# A minibinder for the helical face of an acyl carrier protein

The binder covers a largely helical surface of an acyl carrier protein from Cystobacterineae. Nonpolar side chains fill the middle of this surface, with serines and an arginine along one side and a cluster of acidic residues along the other. The binder, a 93-residue miniprotein, lays its first two helices across it.

Target sequence: MEAQTPVEPQAVSAYLTRLWSQLLQRDVNPSDDFFDVGGSSLAAIRMVMEVQSAYHIEIDVETFFEQSSINRLTDIIVKGVSQSAGAKKQ

Starting binder: MTKLEFYLDTIDEVLTEGASPEELIQIFKFLIRMAKKDLGDEDDDDEDEYDEFKRETVKKVKNTDDDEIKKRFKFLASALDGEDRDKFLKLLN

The predicted pose of the binder on its target:
């Protein structure tokens, strides 16, 4: 499936849940804190790298330190994509 | 945890991670770019945290007894662009 990376909040949340589960080798909930569920510094960098590549946005590492949940990242991604792309859909 | 501590901890993990060389290069390049952005200040002090990050990184590599870690760091540093590559490789000497 070569569809655009999803930007709807639920689709972004599902993407992040799969990504985190793969990185952490465990099931995760959208409210879990990345570091509380076993995330390491390297895993955090891998996650940020994958997300920035998939959505073409920039994520500040400091933002990740403050609130490291899928719910928070979903909001950041949705807002970031809207601001950078306007109404573009690809 | 401070930004400096975060990036230094990540260096330790990259140097021991069991991933492909191509993936490690991508991760390392991204890590250095983020560290330079987050730790490098436009303030005109003599030294910024990015300079400290570079020195502490090389110090970790020089202080290890593990030859594989030294080889991996040289491999990864060689994949950086010229200025960062040259600084890391020269500091190892």
């Amino acid at each position: 499936m070569e569809a655009q990376t999803p930007v709807e909040p639920q689709a972004v949340s599902a993407y992040l849940t799969r990504l985190w589960s793969q990185l952490l080798q465990r099931d995760v909930n959208p409210s879990d804190d990345f570091f509380d569920v076993g995330g390491s510094s390297l895993a955090a960098i891998r996650m940020v790298m994958e997300v920035q590549s998939a959505y073409h946005i920039e994520i500040d590492v400091e933002t990740f330190f403050e609130q490291s949940s899928i719910n928070r990242l979903t909001d950041i991604i949705v807002k970031g994509v809207s601001q950078s792309a306007g109404a573009k859909k690809q | 945890m401070t930004k400096l501590e975060f990036y230094l901890d990540t260096i330790d993990e990259v140097l021991t991670e069991g991933a492909s060389p191509e993936e490690l290069i991508q991760i390392f390049k991204f890590l250095i770019r983020m560290a330079k952005k987050d730790l490098g200040d436009e303030d005109d002090d003599d030294e910024d945290e990015y300079d400290e990050f570079k020195r502490e990184t090389v110090k970790k590599v020089k202080n290890t007894d593990d030859d594989e870690i030294k080889k991996r760091f040289k491999f990864l540093a060689s994949a950086l662009d010229g200025e960062d590559r040259d600084k890391f490789l020269k500091l190892l000497n």

All structures and outcomes here are computed, so they are predictions of binding and not measurements. Each variant makes one substitution in the running best and is compared with it.

## The nonpolar middle

The first variant makes Phe6→Val in binder helix 1, where the phenyl ring lies against target Ser41, Ala44, Ile45, Val61 and Phe65. The modelled interaction gets weaker. Valine keeps only the contact with Phe65. It is still hydrophobic, but probably too short to span the two target helices as the ring does. The starting design remains the running best.

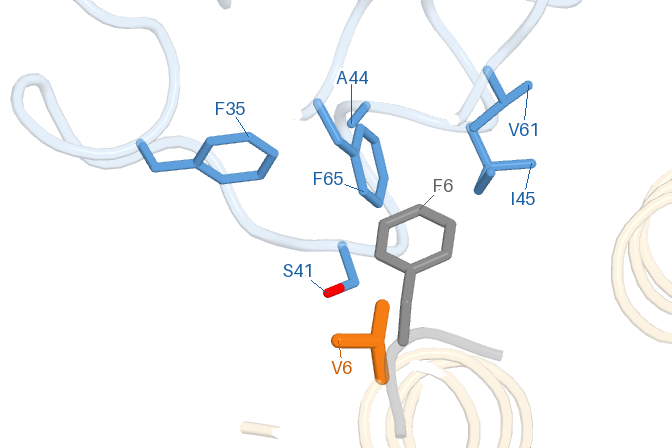
Binder Phe6→Val, with the old side chain in gray, the new one in orange, and target Phe35, Ser41, Ala44, Ile45, Val61 and Phe65 in blue. Each close-up shows one of several predicted models, with close polar atoms joined by dashes; the text counts only contacts that most of the models share.

In binder helix 2, Phe30→Met replaces a ring that covers target Ile45, Val48, Met49 and Gln52. This variant is predicted to bind more weakly, and Phe30 stays. Methionine holds on to Ile45 and Met49 but gives up Val48 and Gln52. Binder Met34 picks up Ile45, while binder Thr10 loses Leu42. A slim, flexible chain seems to cover this broad patch less well than a flat ring.

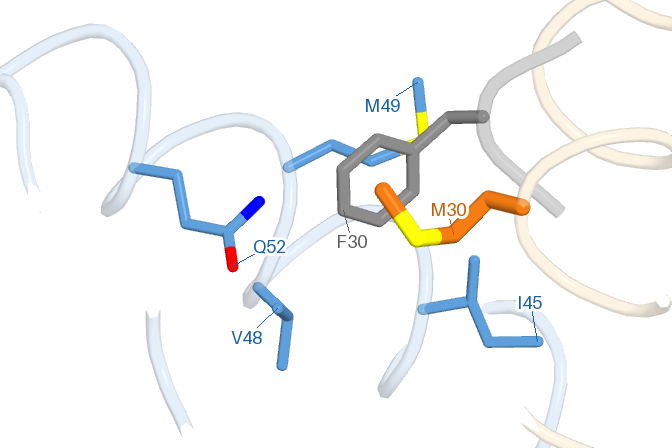
Binder Phe30→Met beside target Ile45, Val48, Met49 and Gln52.

One turn further along, binder Met34 touches only target Val61. With Met34→Trp, predicted binding is essentially unchanged, so the substitution is not kept. The indole reaches Ile45, Val48 and Phe64 as well as Val61, and binder Asp38 trades its proximity to target Asp60 for a contact with Val61. However, binder Thr10 loses Leu42 and binder Leu31 loses Ile45. There is evidently room for a large ring, but its gains may be offset by those losses.

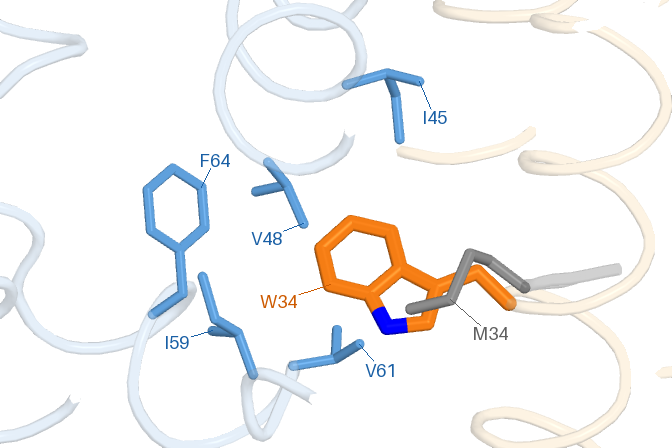
Binder Met34→Trp with target Ile45, Val48, Ile59, Val61 and Phe64.

Phe6→Leu puts a branched aliphatic side chain in place of the ring that links target Ser41, Ala44 and Ile45 to Val61 and Phe65. The calculation disfavors it, and it is dropped. Leucine retains Ser41 and Phe65 but misses Ala44, Ile45 and Val61. Binder Asp38 also shifts from target Asp60 toward Glu62. Although larger than valine, leucine apparently still leaves part of the site unfilled.

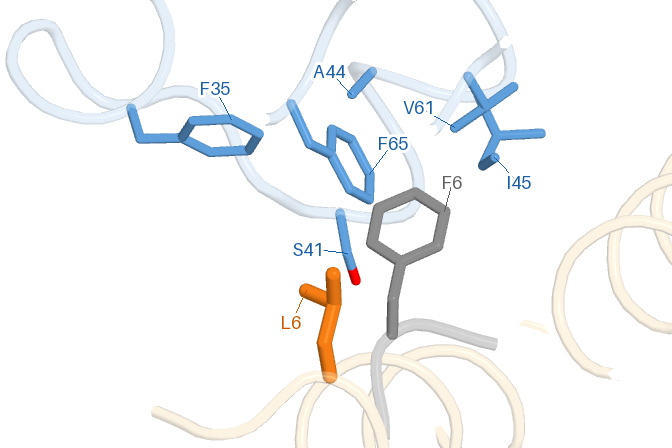
Binder Phe6→Leu among target Phe35, Ser41, Ala44, Ile45, Val61 and Phe65.

Phe6→Asn brings a small polar amide to the same mostly nonpolar group of target residues. The modelled interaction gets much weaker, and the variant is set aside. The binder can no longer be placed reliably, so there are no new contacts to interpret. A likely explanation is that asparagine both removes the ring's surface and offers an amide to a site with few hydrogen-bonding partners.

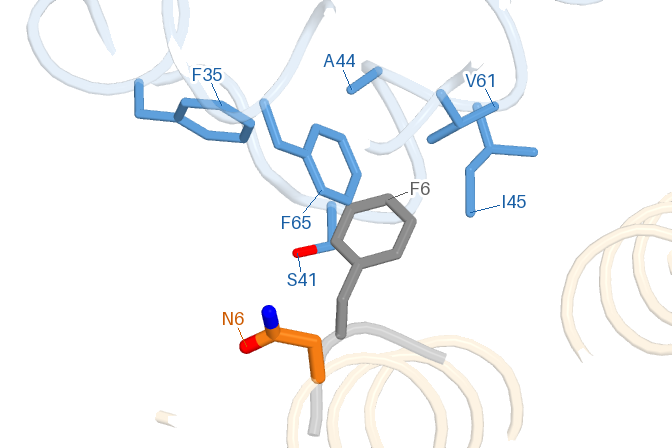
Binder Phe6→Asn, shown with target Phe35, Ser41, Ala44, Ile45, Val61 and Phe65.

Phe6→Met places a long, flexible side chain where the ring meets target Ser41, Ala44, Ile45, Val61 and Phe65. This substitution is expected to reduce affinity. Methionine touches only Phe65, and binder Thr10 loses Leu42. Taken together, the variants at this position suggest that hydrophobicity alone is insufficient and that the ring's breadth and shape matter. The starting design is still the running best.

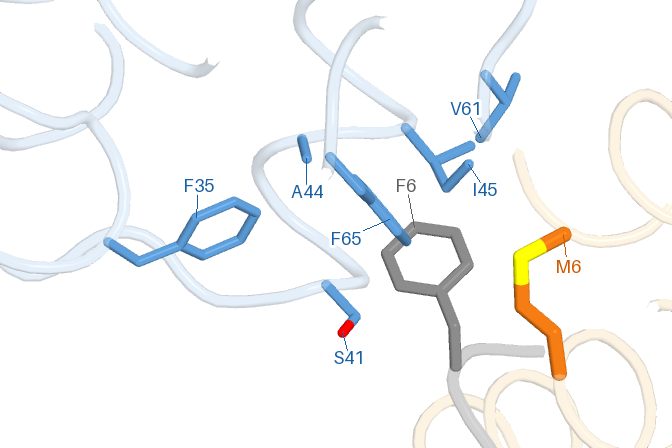
Binder Phe6→Met next to target Phe35, Ser41, Ala44, Ile45, Val61 and Phe65.

## From the Arg46 edge to Glu62 and Phe65

Binder Glu17, in the loop after helix 1, rests against target Leu42 and Arg46 and forms a salt bridge with the arginine. Glu17→Asp shortens it by one methylene. The variant is predicted to bind more tightly and becomes the running best. Aspartate keeps the salt bridge and the Leu42 contact, though it no longer lies along Arg46. Binder Met34 gains Val48, while binder Ile27 loses Leu42 and Met49. The contacts do not clearly explain the gain, but a shorter acid may give up less flexibility in forming the same ion pair.

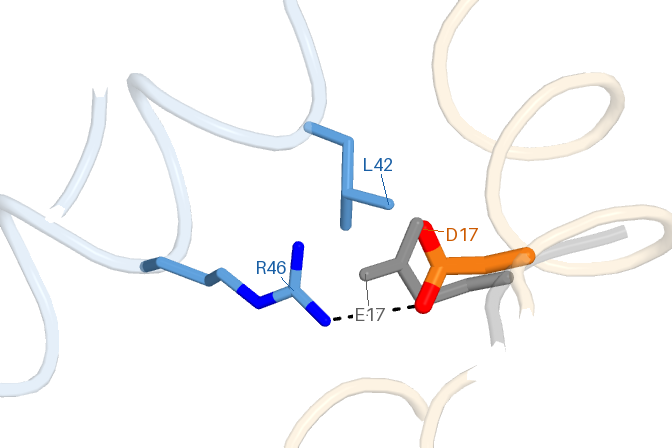
Binder Glu17→Asp with target Leu42 and Arg46.

At the other end of helix 1, binder Lys3 lies against target Glu62 and Phe65 and forms a salt bridge with Glu62. Lys3→Tyr, made with Asp17 in place, is disfavored by the calculation and is not retained. Tyrosine touches both residues, with a hydrogen bond to Glu62 replacing the salt bridge. Elsewhere, binder Ile27 regains Met49, but Tyr7 loses target Val61, Met34 loses Val48, and Lys37 loses its salt bridge with Glu58. The rigid ring may fit this edge awkwardly.

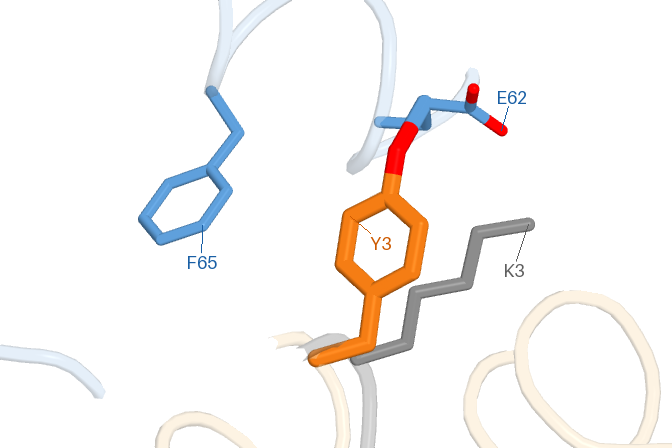
Binder Lys3→Tyr beside target Glu62 and Phe65.

Phe6→Leu now returns in the Asp17 background, where the ring still contacts target Ser41, Ala44, Ile45, Val61 and Phe65. The modelled interaction gets weaker, so the running best keeps phenylalanine. This time leucine reaches only Phe65. Binder Ile27 recovers Leu42 and Met49, but binder Lys3, Tyr7 and Met34 lose Phe65, Val61 and Val48 respectively, and Asp38 comes near the like charge of target Glu62. The agreement between the two backgrounds supports a real preference in the model for the ring.

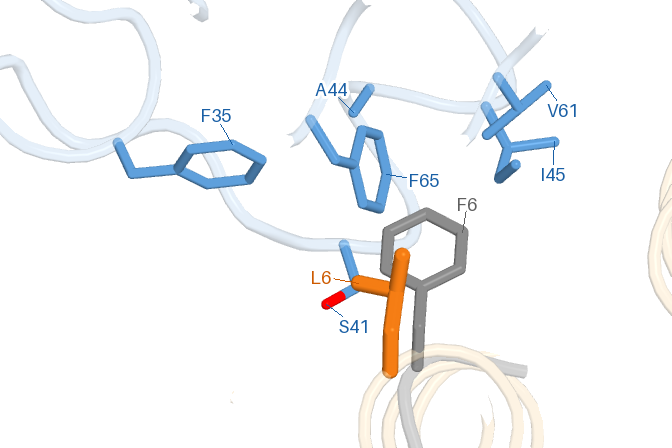
Binder Phe6→Leu in the Asp17 background, with target Phe35, Ser41, Ala44, Ile45, Val61 and Phe65.

Lys3→Leu removes the charge from the binder side chain that pairs with target Glu62 and leans on Phe65. It is expected to enhance affinity, and this variant, carrying Leu3 and Asp17, becomes the running best. Leucine touches both residues without a salt bridge. Binder Phe6 now also reaches Phe35, Phe30 reaches Val61, and Ile27 regains Leu42.

The Tyr7, Met34 and Lys37 contacts lost with tyrosine are lost here too, so those losses alone cannot explain the tyrosine result. An exposed salt bridge often contributes little, and a compact nonpolar neighbor for Phe65 may be worth more, perhaps by letting both binder phenylalanines settle further in.

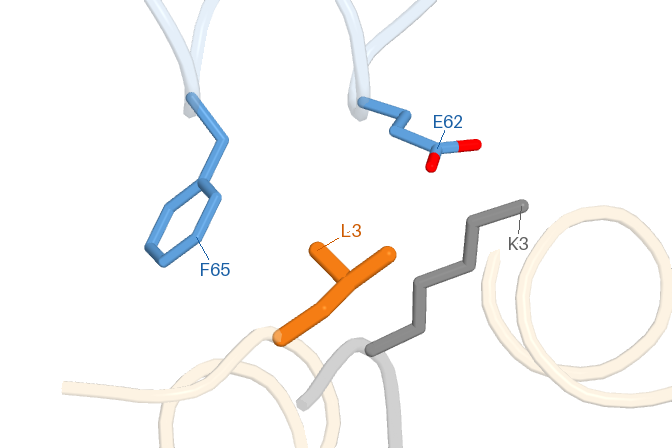
Binder Lys3→Leu against target Glu62 and Phe65.

## Polar residues and the periphery

Binder Asp9, in helix 1, only grazes target Ser41. Asp9→Asn removes its charge while preserving its shape. The calculation shows no real preference, and Asp9 stays. Asparagine is just as marginal a neighbor of Ser41, which suggests that this charge contributes little to the interface.

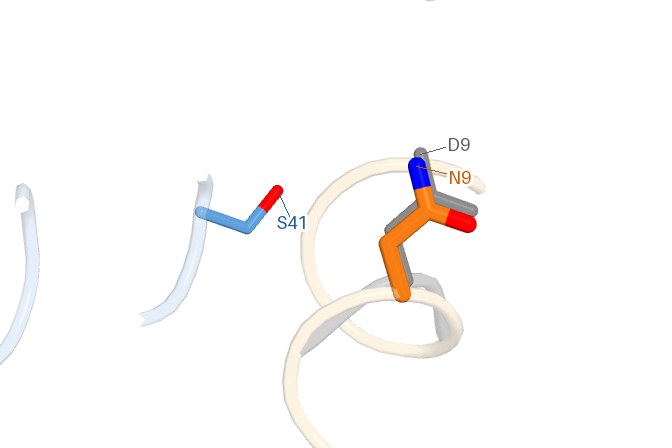
Binder Asp9→Asn near target Ser41.

Binder Glu13 hydrogen-bonds to target Ser40 and to the backbone of Leu42, and also touches Leu42 directly. Glu13→Asp is predicted to bind more weakly and is not carried forward. Aspartate keeps the Leu42 contact but loses both hydrogen bonds. Glutamate probably needs its full length to reach the start of this target helix, where exposed backbone amides suit a carboxylate. The same shortening that the model favors at position 17 thus has the opposite effect here, plausibly because hydrogen bonds to a backbone demand more exact geometry than pairing with a flexible arginine.

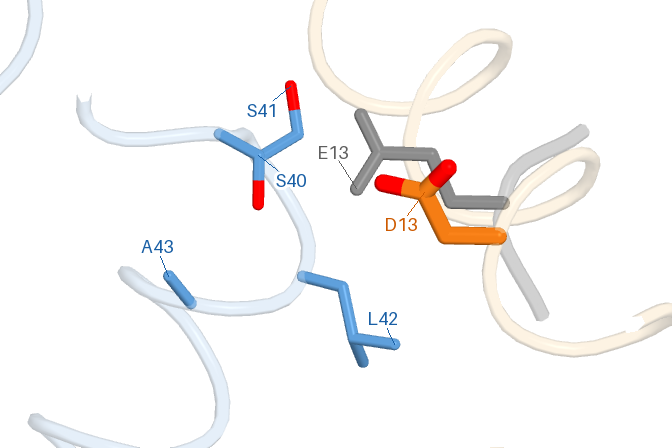
Binder Glu13→Asp with target Ser40, Ser41, Leu42 and Ala43.

Lys71→Ala trims a residue in binder helix 4 that makes no persistent contact with the target. The modelled interaction stays about the same, and the running best is unchanged. Alanine makes no lasting contact either, as expected for a position away from the interface.

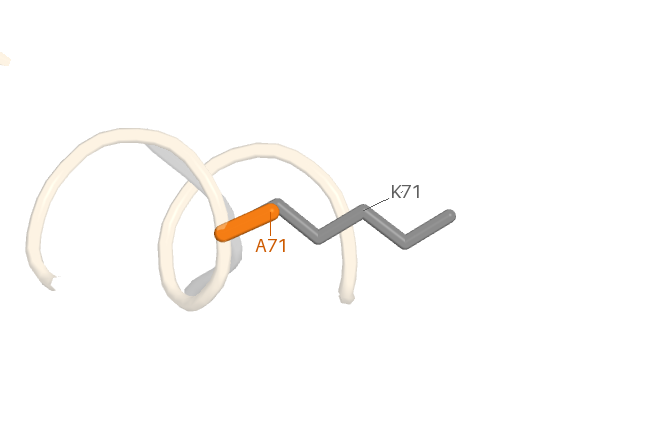
Binder Lys71→Ala, with no target residue close enough to be drawn.

In the running best, Lys37 of binder helix 2 forms a salt bridge with target Asp60. Lys37→Arg keeps the positive charge but changes the group that carries it. The calculation disfavors this variant, so lysine remains. Arginine merely brushes Glu58, Ile59, Asp60 and Val61, and the salt bridge is gone. Binder Thr10 gains Ile45, but Leu3 loses Phe65 and Ile27 loses Arg46. The bulkier guanidinium may be unable to take up lysine's position without shifting the binder.

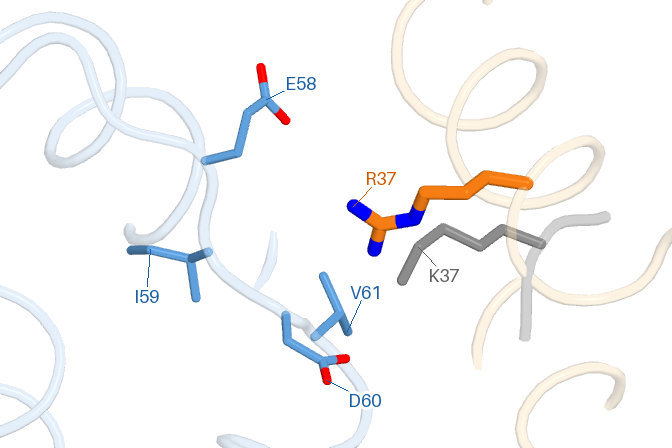
Binder Lys37→Arg alongside target Glu58, Ile59, Asp60 and Val61.

## Across the faces of the two target helices

Binder Thr10 sits between Phe6 and Glu13 on helix 1 and touches target Ser41 and Leu42 in the running best. Thr10→Asp is expected to reduce affinity sharply and is discarded. The model finds no dependable arrangement of the complex, so the cause can only be inferred. A carboxylate here would probably be partly buried near Leu42 and Ile45, while crowding the binder's own Asp9 and Glu13 with more negative charge.

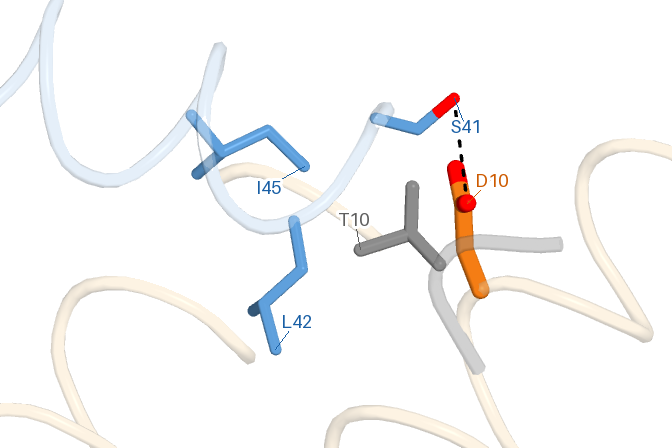
Binder Thr10→Asp with target Ser41, Leu42 and Ile45.

Ile27→Val removes one carbon from a residue in binder helix 2 that contacts target Leu42, Arg46 and Met49. Predicted affinity holds about level, and Ile27 is retained. Valine makes only a glancing contact with Met49, while binder Tyr7 regains Val61 and Thr10 gains Ile45. Either these adjustments compensate or the isoleucine contacts, which come and go among the variants, contribute little.

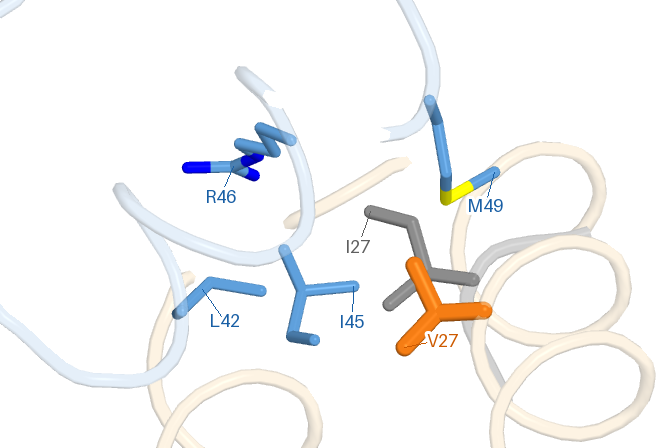
Binder Ile27→Val near target Leu42, Ile45, Arg46 and Met49.

Leu3→Trp enlarges the binder side chain that rests on target Glu62 and Phe65. The variant is predicted to bind much more weakly, and Leu3 stays. Tryptophan keeps both contacts and adds Val61, but binder Phe6 loses Phe35 and Ala44, and Phe30 loses Val61. The indole appears to gain surface for itself while prying the central rings from their seats.

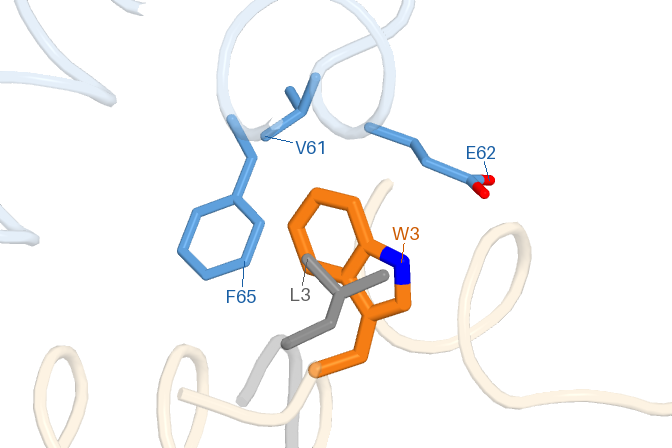
Binder Leu3→Trp with target Val61, Glu62 and Phe65.

Binder Phe30 now spans target Ile45, Val48, Met49, Gln52 and Val61. With Phe30→Val, the modelled interaction gets far weaker, so the ring is kept. Valine reaches only Met49, and binder Phe6 loses Ala44. Alongside the milder loss with methionine in the starting design, this suggests that the penalty grows as less of the patch is covered.

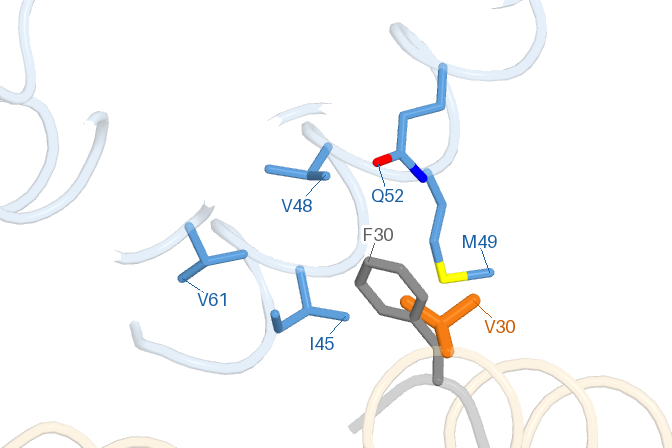
Binder Phe30→Val facing target Ile45, Val48, Met49, Gln52 and Val61.

Leu3→His offers a small polar ring to target Glu62 and Phe65, both of which the binder's leucine touches. The calculation disfavors it, and the running best stands. Histidine contacts only Phe65, and binder Phe30 loses Val61. Binder Asp38 moves away from the like charge of Asp60, with no net benefit. Every ring tried at position 3 does worse than the residue it replaces, which points to a preference for a moderately sized aliphatic side chain.

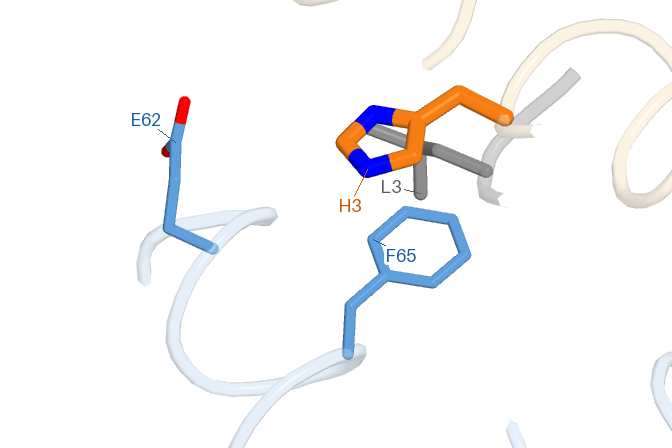
Binder Leu3→His beside target Glu62 and Phe65.

## The resulting complex

The best design overall carries Glu17→Asp and Lys3→Leu. It is predicted to bind much more tightly than the starting design, and its interface is modelled with confidence.

Final binder: MTLLEFYLDTIDEVLTDGASPEELIQIFKFLIRMAKKDLGDEDDDDEDEYDEFKRETVKKVKNTDDDEIKKRFKFLASALDGEDRDKFLKLLN

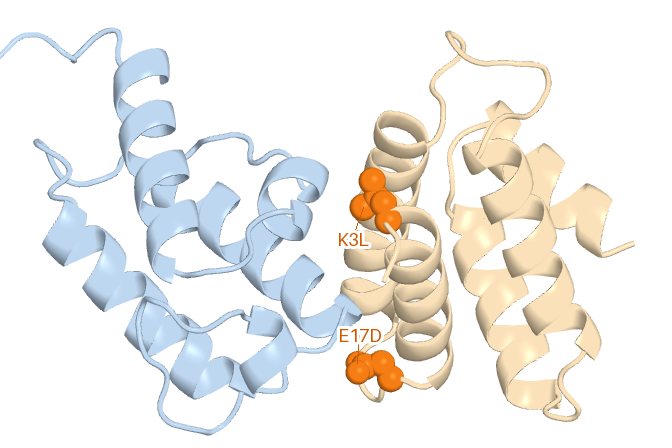
The whole final complex, with the target in pale blue, the binder in pale orange, and the side chains that differ from the start, Leu3 and Asp17, as orange spheres.

## What this target wants from a binder

The predictions favor two broad aromatic side chains over the nonpolar middle. Binder Phe6 fills the site bounded by target Phe35, Ser41, Ala44, Ile45, Val61 and Phe65, and binder Phe30 covers Ile45, Val48, Met49, Gln52 and Val61. Every replacement tried for either ring lowers predicted affinity. Beside them, the model prefers leucine at binder position 3, against target Glu62 and Phe65, even at the price of a salt bridge.

Around this center, the calculation favors polar side chains with the right reach: glutamate at binder position 13 for target Ser40 and the Leu42 backbone, aspartate at 17 for Arg46, and lysine at 37 for Asp60. Binder positions 9, 27, 34 and 71 each tolerate the one substitution tried. Binder Glu23 also pairs with target Arg46, and binder Asp38 remains near the like charges of Asp60 and Glu62, but neither is varied, so their effects are unknown.

The predictions argue most strongly against a small polar residue at binder position 6, an acid at 10, a short side chain at 30 and a bulky ring at 3. They favor additions at the edge only when both central phenylalanines stay well seated.